# Mutations at a nanobody interface with a bacterial DUF3303 protein

The site on this bacterial DUF3303 family protein posed a mixed chemical problem. Its helices displayed nonpolar side chains beside acidic ones, and a strand ran alongside them. A binder had to cover the nonpolar surface without stripping water from polar groups that it could not pair.

Target sequence: MLHMVITRHSPESCPGREGNESVHPCLTSMEEFMKQRGVGIVGRWADPPAHVNYMVLDAPNAHVIQELFMESGLFAYTVTDIRPILSMDEQP

Starting nanobody: QVQLVESGGGLVQAGGSLRLSCAASGRSISDLAVGWFRQAPGKERDIVAAIDENGDYTYYADSVKGRFTISRDNAKNTVYLQMNSLKPEDTAVYYCNANSGNISGSEPYNSWGQGTQVTVSS

The predicted pose of the binder on its target:
């Protein structure tokens, strides 16, 4: 099932800011845990001036995605919204 | 305003136990996920354990599985980390984090406590 995943971080928590190196292992762990759980990445987009990232993930449900953010520790550095979505282009 | 205050840290001998508390004020934690993190000197802050809003999902880092237990008491607005069979490697400042995970909800929330020192002597 597809999910739109919108993550926001503060300018102070930005992964690109000096002093915020603790976020990088969380991002790496998130990608590894997605593979282990069989969560597919359909696409990822960044809006760096807005400090927002968008992902479309293929997961069994939103709870699995929330668990990935918790397991990676990434939830502590972002505020995340997870919404189930449907592909309009995959209908016959 | 929301504030998280950790307590229960201290000096303990290896093999001992401590119970950390993360008490929230100014907001109920009943709709927040909570995690315990730790930071040893010269290292990055690492996740130790986490619990979801309902207590239905818990996560533990491999290094603490079987020794640490996270729990929540929403009536007391508090999350606990029971730490048993402590090792010198567990020495760190322990932080709690509470997160709403919902940007479009009524009020997004992400906050850290100030930390509590845990020192495990051999």
């Amino acid at each position: 099932m597809l999910h739109m995943v919108i993550t926001r971080h503060s300018p102070e928590s930005c992964p690109g800011r000096e002093g915020n190196e603790s976020v990088h292992p969380c991002l790496t762990s998130m990608e590894e845990f997605m593979k282990q759980r069989g969560v597919g990445i359909v696409g990822r987009w960044a809006d760096p001036p807005a400090h927002v990232n968008y992902m479309v993930l293929d997961a069994p449900n939103a709870h699995v995605i929330q668990e990935l953010f918790m397991e990676s520790g990434l939830f502590a550095y972002t505020v995340t919204d997870i919404r189930p979505i449907l592909s309009m282009d995959e209908q016959p | 305003q929301v504030q998280l205050v950790e307590s229960g840290g201290g000096l303990v001998q290896a093999g001992g136990s401590l119970r950390l508390s993360c008490a929230a004020s100014g907001r109920s934690i009943s709709d927040l996920a909570v995690g315990w993190f730790r930071q040893a000197p010269g290292k990055e802050r690492d996740i130790v354990a986490a619990i979801d809003e309902n207590g239905d999902y818990t996560y533990y880092a491999d290094s603490v599985k079987g020794r640490f237990t996270i729990s929540r008491d929403n009536a007391k607005n508090t999350v606990y980390l029971q730490m048993n069979s402590l090792k010198p490697e567990d020495t760190a400042v322990y932080y709690c984090n509470a997160n709403s995970g919902n940007i479009s909800g009524s009020e997004p929330y992400n906050s850290w406590g100030q930390g509590t020192q845990v020192t495990v002597s051999s």

All structures and outcomes here were computed, and none was measured in an experiment. Residues are numbered sequentially along each chain, not by an antibody scheme. Every mutation was in the nanobody, and each variant was built on, and compared with, the best design so far.

## 1. Asp52→Tyr/Tyr59→Asn/Asn102→Phe/Tyr109→Asp

In CDR2, Asp52 rested against target Met70 and Tyr59 against target Glu71. In CDR3, Asn102 grazed the target strand from Val79 to Asp81, and Tyr109 grazed Val79. The variant was a much poorer predicted binder and was dropped. It had no reliable pose, so the loss could not be traced to any one mutation.

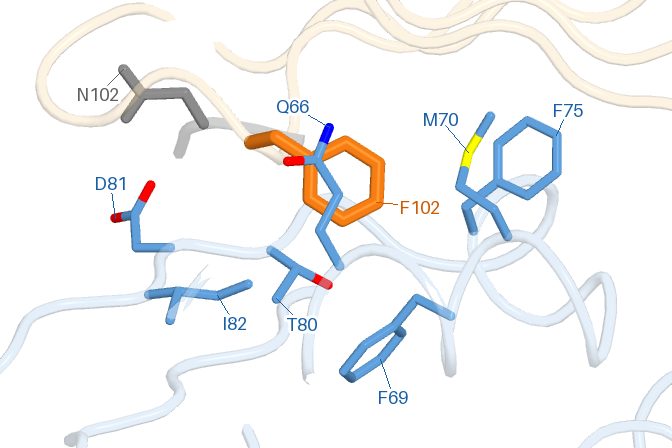
Asn102→Phe near target Phe69, Thr80 and Ile82, with the old side chain gray, the new one orange and target residues blue. The close-ups each come from a single predicted structure, whose polar contacts are dashed; some don't hold up in repeat predictions, and the text doesn't count them.

## 2. Glu53→Gln/Ser104→Asn

Glu53 in CDR2 hydrogen-bonded to target Gln66, while Ser104 in CDR3 brushed target Asp81 and Arg83. Predicted binding was essentially unchanged, and the starting design was kept. Gln53 preserved the hydrogen bond, which suggested that it needed no charge. Asn104 found no lasting partner.

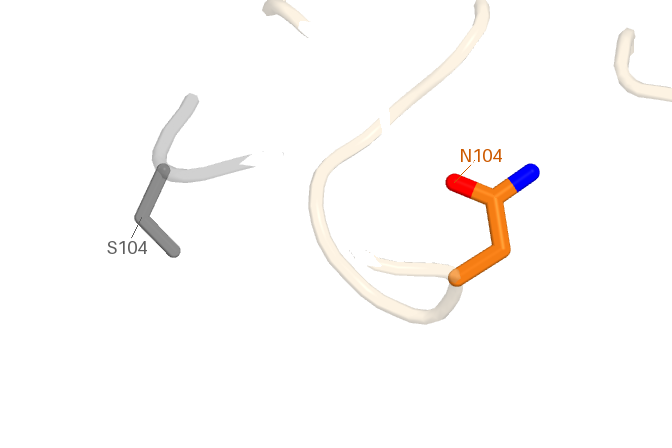
Ser104→Asn, with the old binder laid onto the new pose and no target residue close enough to draw.

## 3. Ile51→Leu/Tyr59→Lys/Ile103→Val/Asn110→Ala

Ile51 and Ile103 made marginal contact with target Met70 and Val79, respectively, and Tyr59 lay against target Glu71. Asn110 in CDR3 hydrogen-bonded to the target backbone at Phe75, Ala76 and Thr78. This combination was a poorer predicted binder and was set aside. Its placement was uncertain. An alanine side chain cannot form hydrogen bonds, which made Asn110→Ala a plausible but unproven cause.

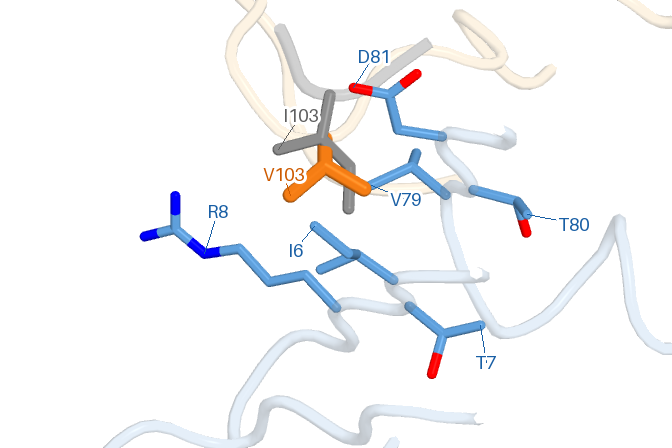
Ile103→Val near target Arg8, Val79, Thr80 and Asp81.

## 4. Tyr59→Trp/Ser100→His

Tyr59 contacted target Glu71, and Ser100 in CDR3 just reached target Val79. Enlarging both gave a poorer predicted binder, which was not retained. Either new ring might have crowded its surroundings, but no dependable pose was available to show this.

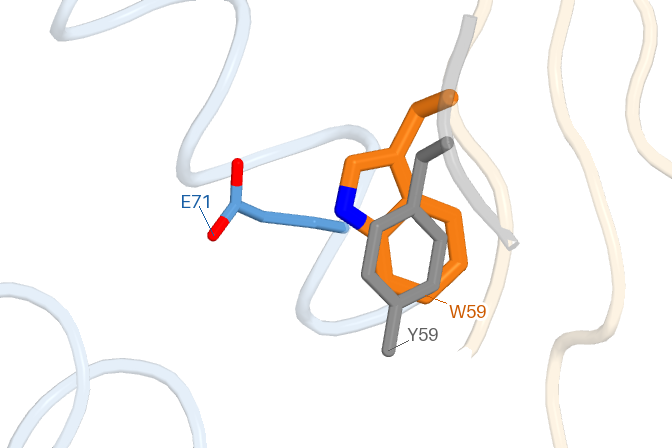
Tyr59→Trp beside target Glu71.

## 5. Ser100→Thr/Gly101→Asp

Both CDR3 residues skimmed target Val79, and Gly101 also approached target Thr80. The result was a much poorer predicted binder, so the starting design stood. The complex was too uncertain to interpret. Threonine's branching might have strained the loop, or aspartate might have brought a charge too close to nonpolar surface.

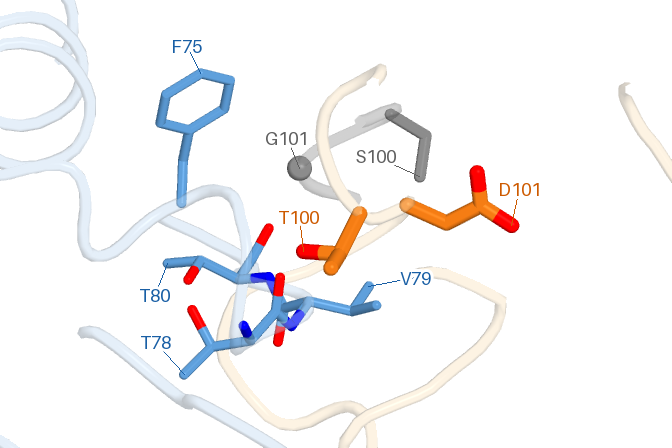
Ser100→Thr/Gly101→Asp, with the variant laid onto the earlier design's pose, near target Phe75, Thr78, Val79 and Thr80.

## 6. Tyr59→Asn

This single mutation replaced the ring lying against target Glu71 with a small amide. The variant was neither a better nor a poorer predicted binder and was not adopted. Asn59 still touched Glu71, so the ring appeared dispensable. The loss in variant 1 therefore probably involved its other mutations.

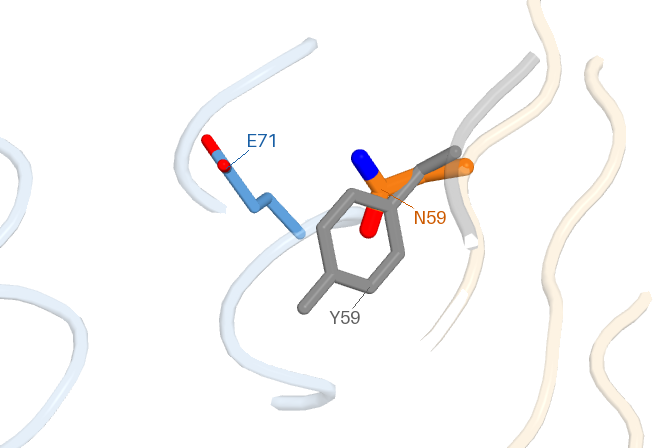
Tyr59→Asn beside target Glu71.

## 7. Tyr57→Ile

Tyr57 in CDR2 lay across target Glu67 and Met70 and hydrogen-bonded to target Glu71. Isoleucine made the nanobody a much poorer predicted binder, and tyrosine stayed. Although no trustworthy pose emerged, the loss belonged to this position alone. Isoleucine has neither a flat ring nor a hydroxyl, and it probably could not supply both the packing and the polar contact.

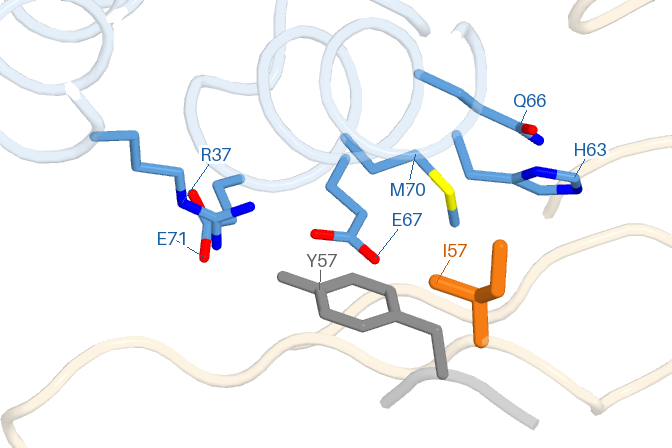
Tyr57→Ile among target residues including Glu67, Met70 and Glu71.

## 8. Ala33→Ile/Pro108→Tyr

Ala33 in CDR1 sat against target Met70 and Phe75, while Pro108 in CDR3 hardly reached target Val79. The variant was a better predicted binder, and both mutations were carried forward. Ile33 kept alanine's contacts and extended to target Gln66, and Tyr108 settled against Val79. Fuller coverage of nonpolar surface was the likely reason, although the two contributions were not separated.

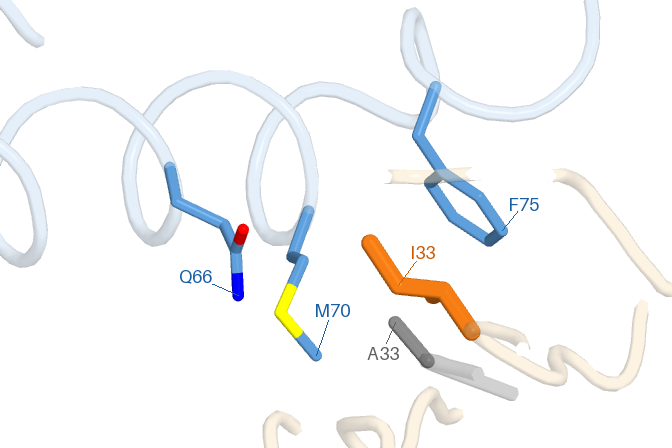
Ala33→Ile with target Gln66, Met70 and Phe75.

## 9. Ser104→Gly/Tyr109→Leu

Ser104 lightly touched target Asp81 and Arg83, as Tyr109 did target Val79. The pair yielded a comparable predicted binder and was not kept. Gly104 formed a main-chain hydrogen bond with the backbone of target Ile82, while Leu109 remained peripheral. The cost of ordering a more flexible loop may have offset the new bond.

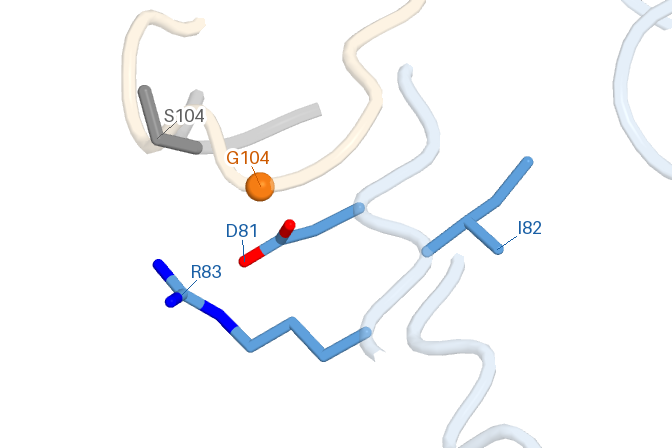
Ser104→Gly with target Asp81, Ile82 and Arg83.

## 10. Glu53→Gln

Glu53, the hydrogen-bond partner of target Gln66, was here mutated alone. Predicted binding stayed about level, leaving the best design so far in place. Gln53 made the same bond, supporting the inference that an amide served as well as a carboxylate.

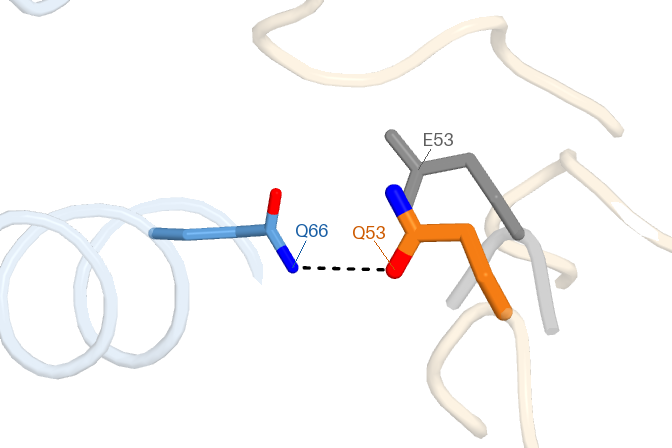
Glu53→Gln beside target Gln66.

## 11. Tyr57→Asp/Tyr108→Thr

Tyr57 covered target Glu67, Met70 and Glu71 and hydrogen-bonded to the last, while Tyr108 leaned on target Val79. Replacing both rings produced a poorer predicted binder, so the tyrosines were retained. Asp57 hydrogen-bonded to target His63 but sat near the like charge of Glu67, whereas Thr108 still met Val79. Binder Ile33 lost target Gln66, and new contacts elsewhere did not compensate. Given variant 7, loss of the Tyr57 interactions was the likeliest cause, perhaps with added repulsion.

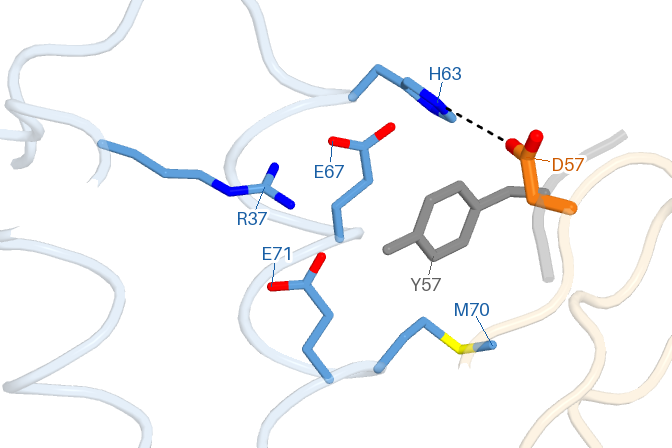
Tyr57→Asp among target residues including His63, Glu67, Met70 and Glu71.

## 12. Gly101→Met

Gly101, with no side chain, made only glancing contact with target Gln66 and Thr80. With methionine there, the nanobody was a better predicted binder and became the best design so far. Met101 nestled against target Gln66, Phe69, Thr80 and Ile82, bridging helix and strand. Binder Asn102 gained a backbone hydrogen bond with target Thr80 and contact with Asp81, and binder Ala50 met target Met70. The flexible, nonpolar side chain probably filled vacant space and held CDR3 against the strand.

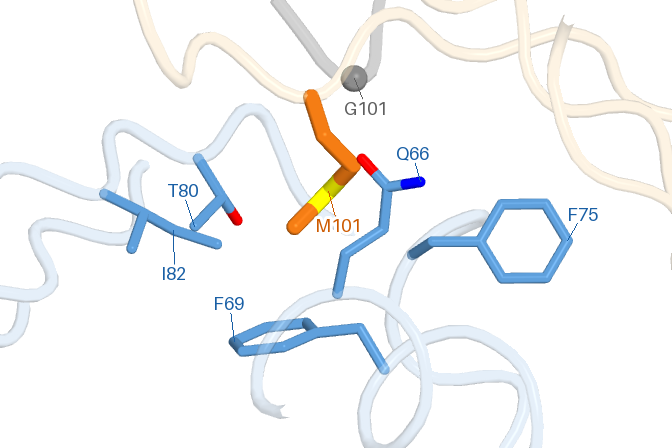
Gly101→Met with target Gln66, Phe69, Phe75, Thr80 and Ile82.

## 13. Glu53→Gln/Tyr59→Ala/Asn102→Ser/Ser104→Asn

Glu53 hydrogen-bonded to target Gln66, Tyr59 abutted target Glu71, and Ser104 grazed target Arg83. Asn102 paired its backbone with those of target Thr80 and Ile82, and it also touched and hydrogen-bonded to Asp81. Together the mutations gave a better predicted binder, and all four were carried forward.

Gln53 and Ala59 kept the earlier partners, and Ser102 kept the backbone pairing but released Asp81. The backbone of Asn104 now bonded to target Asp81 and the Ile82 main chain, and that of binder Gly105 also bonded to Asp81. Binder Met101 traded target Ile82 for Phe75, while binder Tyr108 lost a hydrogen bond to Asp81. Longer pairing along the strand may have explained the gain, but no mutation could be credited alone. Two of them had been neutral together in variant 2, so context may have mattered.

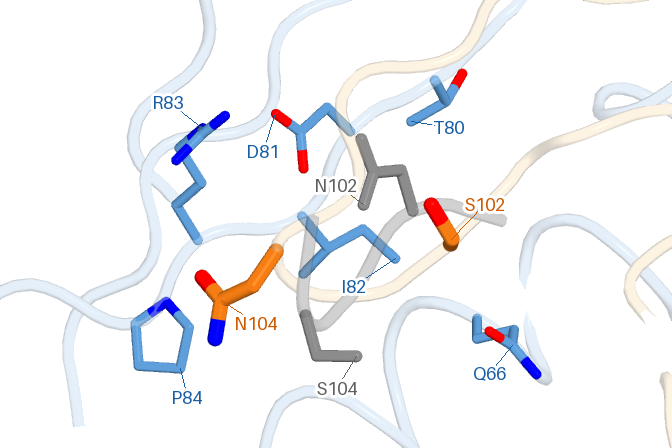
Asn102→Ser/Ser104→Asn with target Gln66 and Thr80 through Pro84.

## 14. Ala59→Leu/Asn99→Glu/Tyr108→Ser/Tyr109→Leu

Asn99 in CDR3 lay against target Phe75 and hydrogen-bonded to the backbone there and at Thr78. Ala59 touched target Glu71, Tyr108 covered target Arg8 and Val79, and Tyr109 brushed Val79. A much poorer predicted binder resulted and was discarded.

Glu99 exchanged asparagine's hydrogen bonds for one to the backbone of target Thr80. Ser108 lost Arg8, Leu59 added target Met70, and framework residues Phe37 and Ile47 came away from target Gly73. Unlike an amide, a carboxylate cannot donate hydrogen bonds to backbone carbonyls, so Asn99→Glu was a reasonable suspect, though not an isolated one.

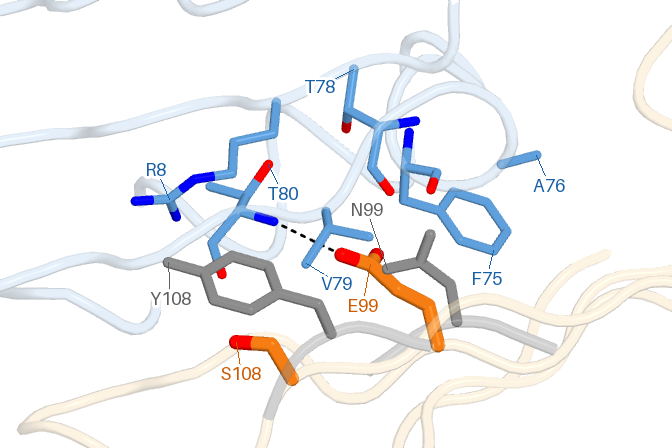
Asn99→Glu/Tyr108→Ser near target Arg8, Phe75, Thr78, Val79 and Thr80.

## 15. Asp56→Gly

Asp56 in CDR2 had no persistent contact with the target. The variant was an equivalent predicted binder, and aspartate was left in place. Gly56 was likewise unengaged, consistent with a position outside the interface.

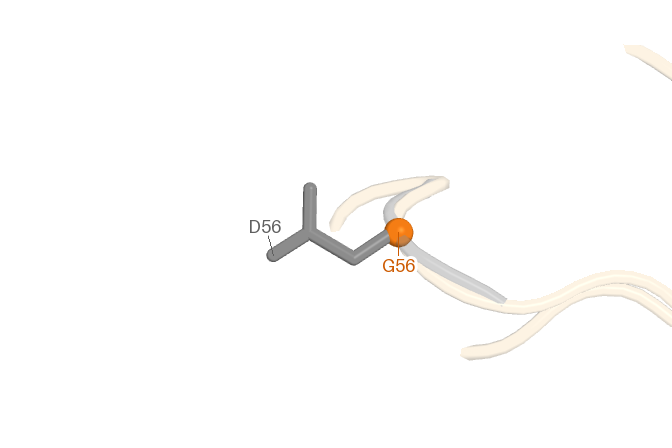
Asp56→Gly, with no target residue close enough to draw.

## 16. Ala59→Arg/Glu107→Tyr

Ala59 sat against target Glu71, and Glu107 in CDR3 scarcely reached target Val79. This pair made a much poorer predicted binder and was rejected. Arg59 touched Glu71 and hydrogen-bonded to its backbone, with no salt bridge evident, while Tyr107 had no stable partner. Binder Ala50 lost target Met70 and binder Asn104 lost its bond to target Asp81, but binder Asn110 gained bonds to the target backbone. These mixed changes did not explain so large a loss.

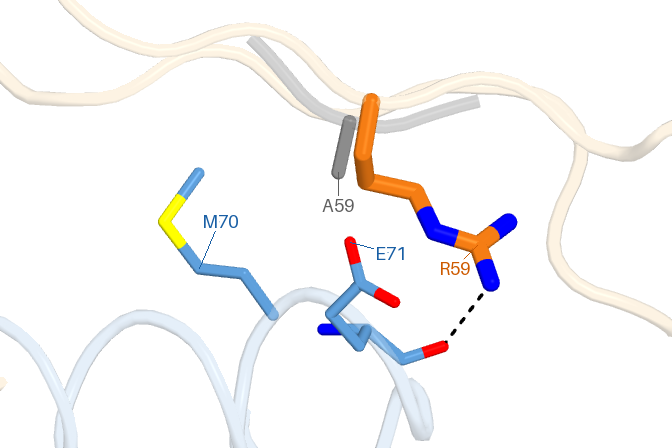
Ala59→Arg with target Met70 and Glu71.

## 17. Ile33→Leu/Asn99→Phe/Ser102→Phe/Asn104→Asp

Ile33 contacted target Gln66, Met70 and Phe75, and Asn99 bonded to the target backbone at Phe75 and Thr78. Ser102 and Asn104 paired with the target strand from Thr80 to Ile82. The variant was a much poorer predicted binder and was not kept. It could not be placed reliably. Losing the Asn99 amide, adding two bulky rings and introducing an acid near target Asp81 were all possible causes.

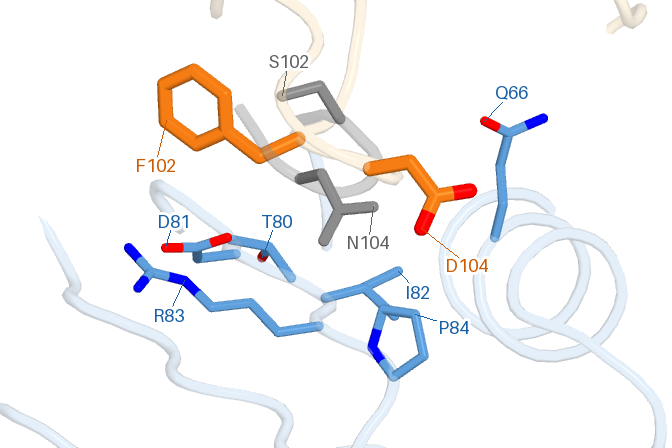
Ser102→Phe/Asn104→Asp with target Gln66 and Thr80 through Pro84.

## The final design and what the predictions favored

Variant 13 was the best overall and a much better predicted binder than the start, with a confidently modelled interface. It carried Ala33→Ile/Glu53→Gln/Tyr59→Ala/Gly101→Met/Asn102→Ser/Ser104→Asn/Pro108→Tyr.

Final nanobody: QVQLVESGGGLVQAGGSLRLSCAASGRSISDLIVGWFRQAPGKERDIVAAIDQNGDYTAYADSVKGRFTISRDNAKNTVYLQMNSLKPEDTAVYYCNANSMSINGSEYYNSWGQGTQVTVSS

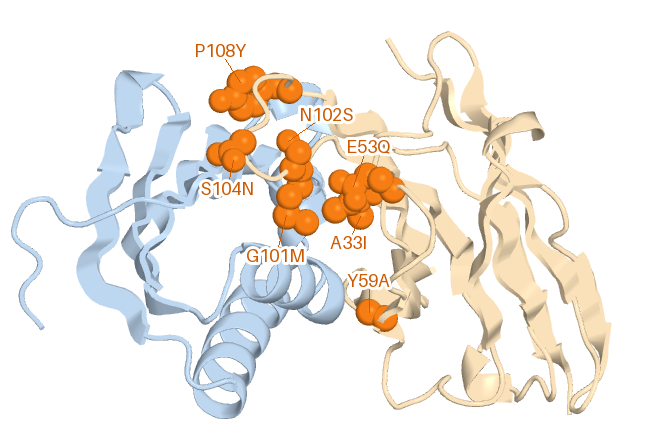
The whole final complex, with the target pale blue, the binder pale orange and side chains that differ from the start as orange spheres.

The predictions favored nonpolar coverage of target Phe69, Met70 and Phe75, bordered by hydrogen bonds. Single mutations gave the firmest evidence, supporting tyrosine at binder position 57, across target Glu67, Met70 and Glu71, and methionine at 101, between helix and strand. Isoleucine at 33 and tyrosine at 108 were favored as a pair. Framework residues Phe37, Ile47 and Trp112 covered the target from Gly73 to Tyr77 but were never varied.

Much of the modelled polar recognition involved backbone. The amides of binder Asn99 and Asn110 engaged the target main chain between Phe75 and Thr78, while the CDR3 backbone at Ser102, Asn104 and Gly105 followed target Thr80 to Ile82. Binder position 53 accepted an acid or an amide, and position 59 needed no ring.

The predictions argued most clearly against replacing binder Tyr57. On the weaker evidence of combined mutations, they also disfavored removing the amides at 99 and 110, enlarging Ser100, or placing aspartate at 101, phenylalanine at 102, or lysine, arginine, leucine or tryptophan at 59. Overall, they favored filling nonpolar space while keeping the hydrogen bonds to the target backbone intact.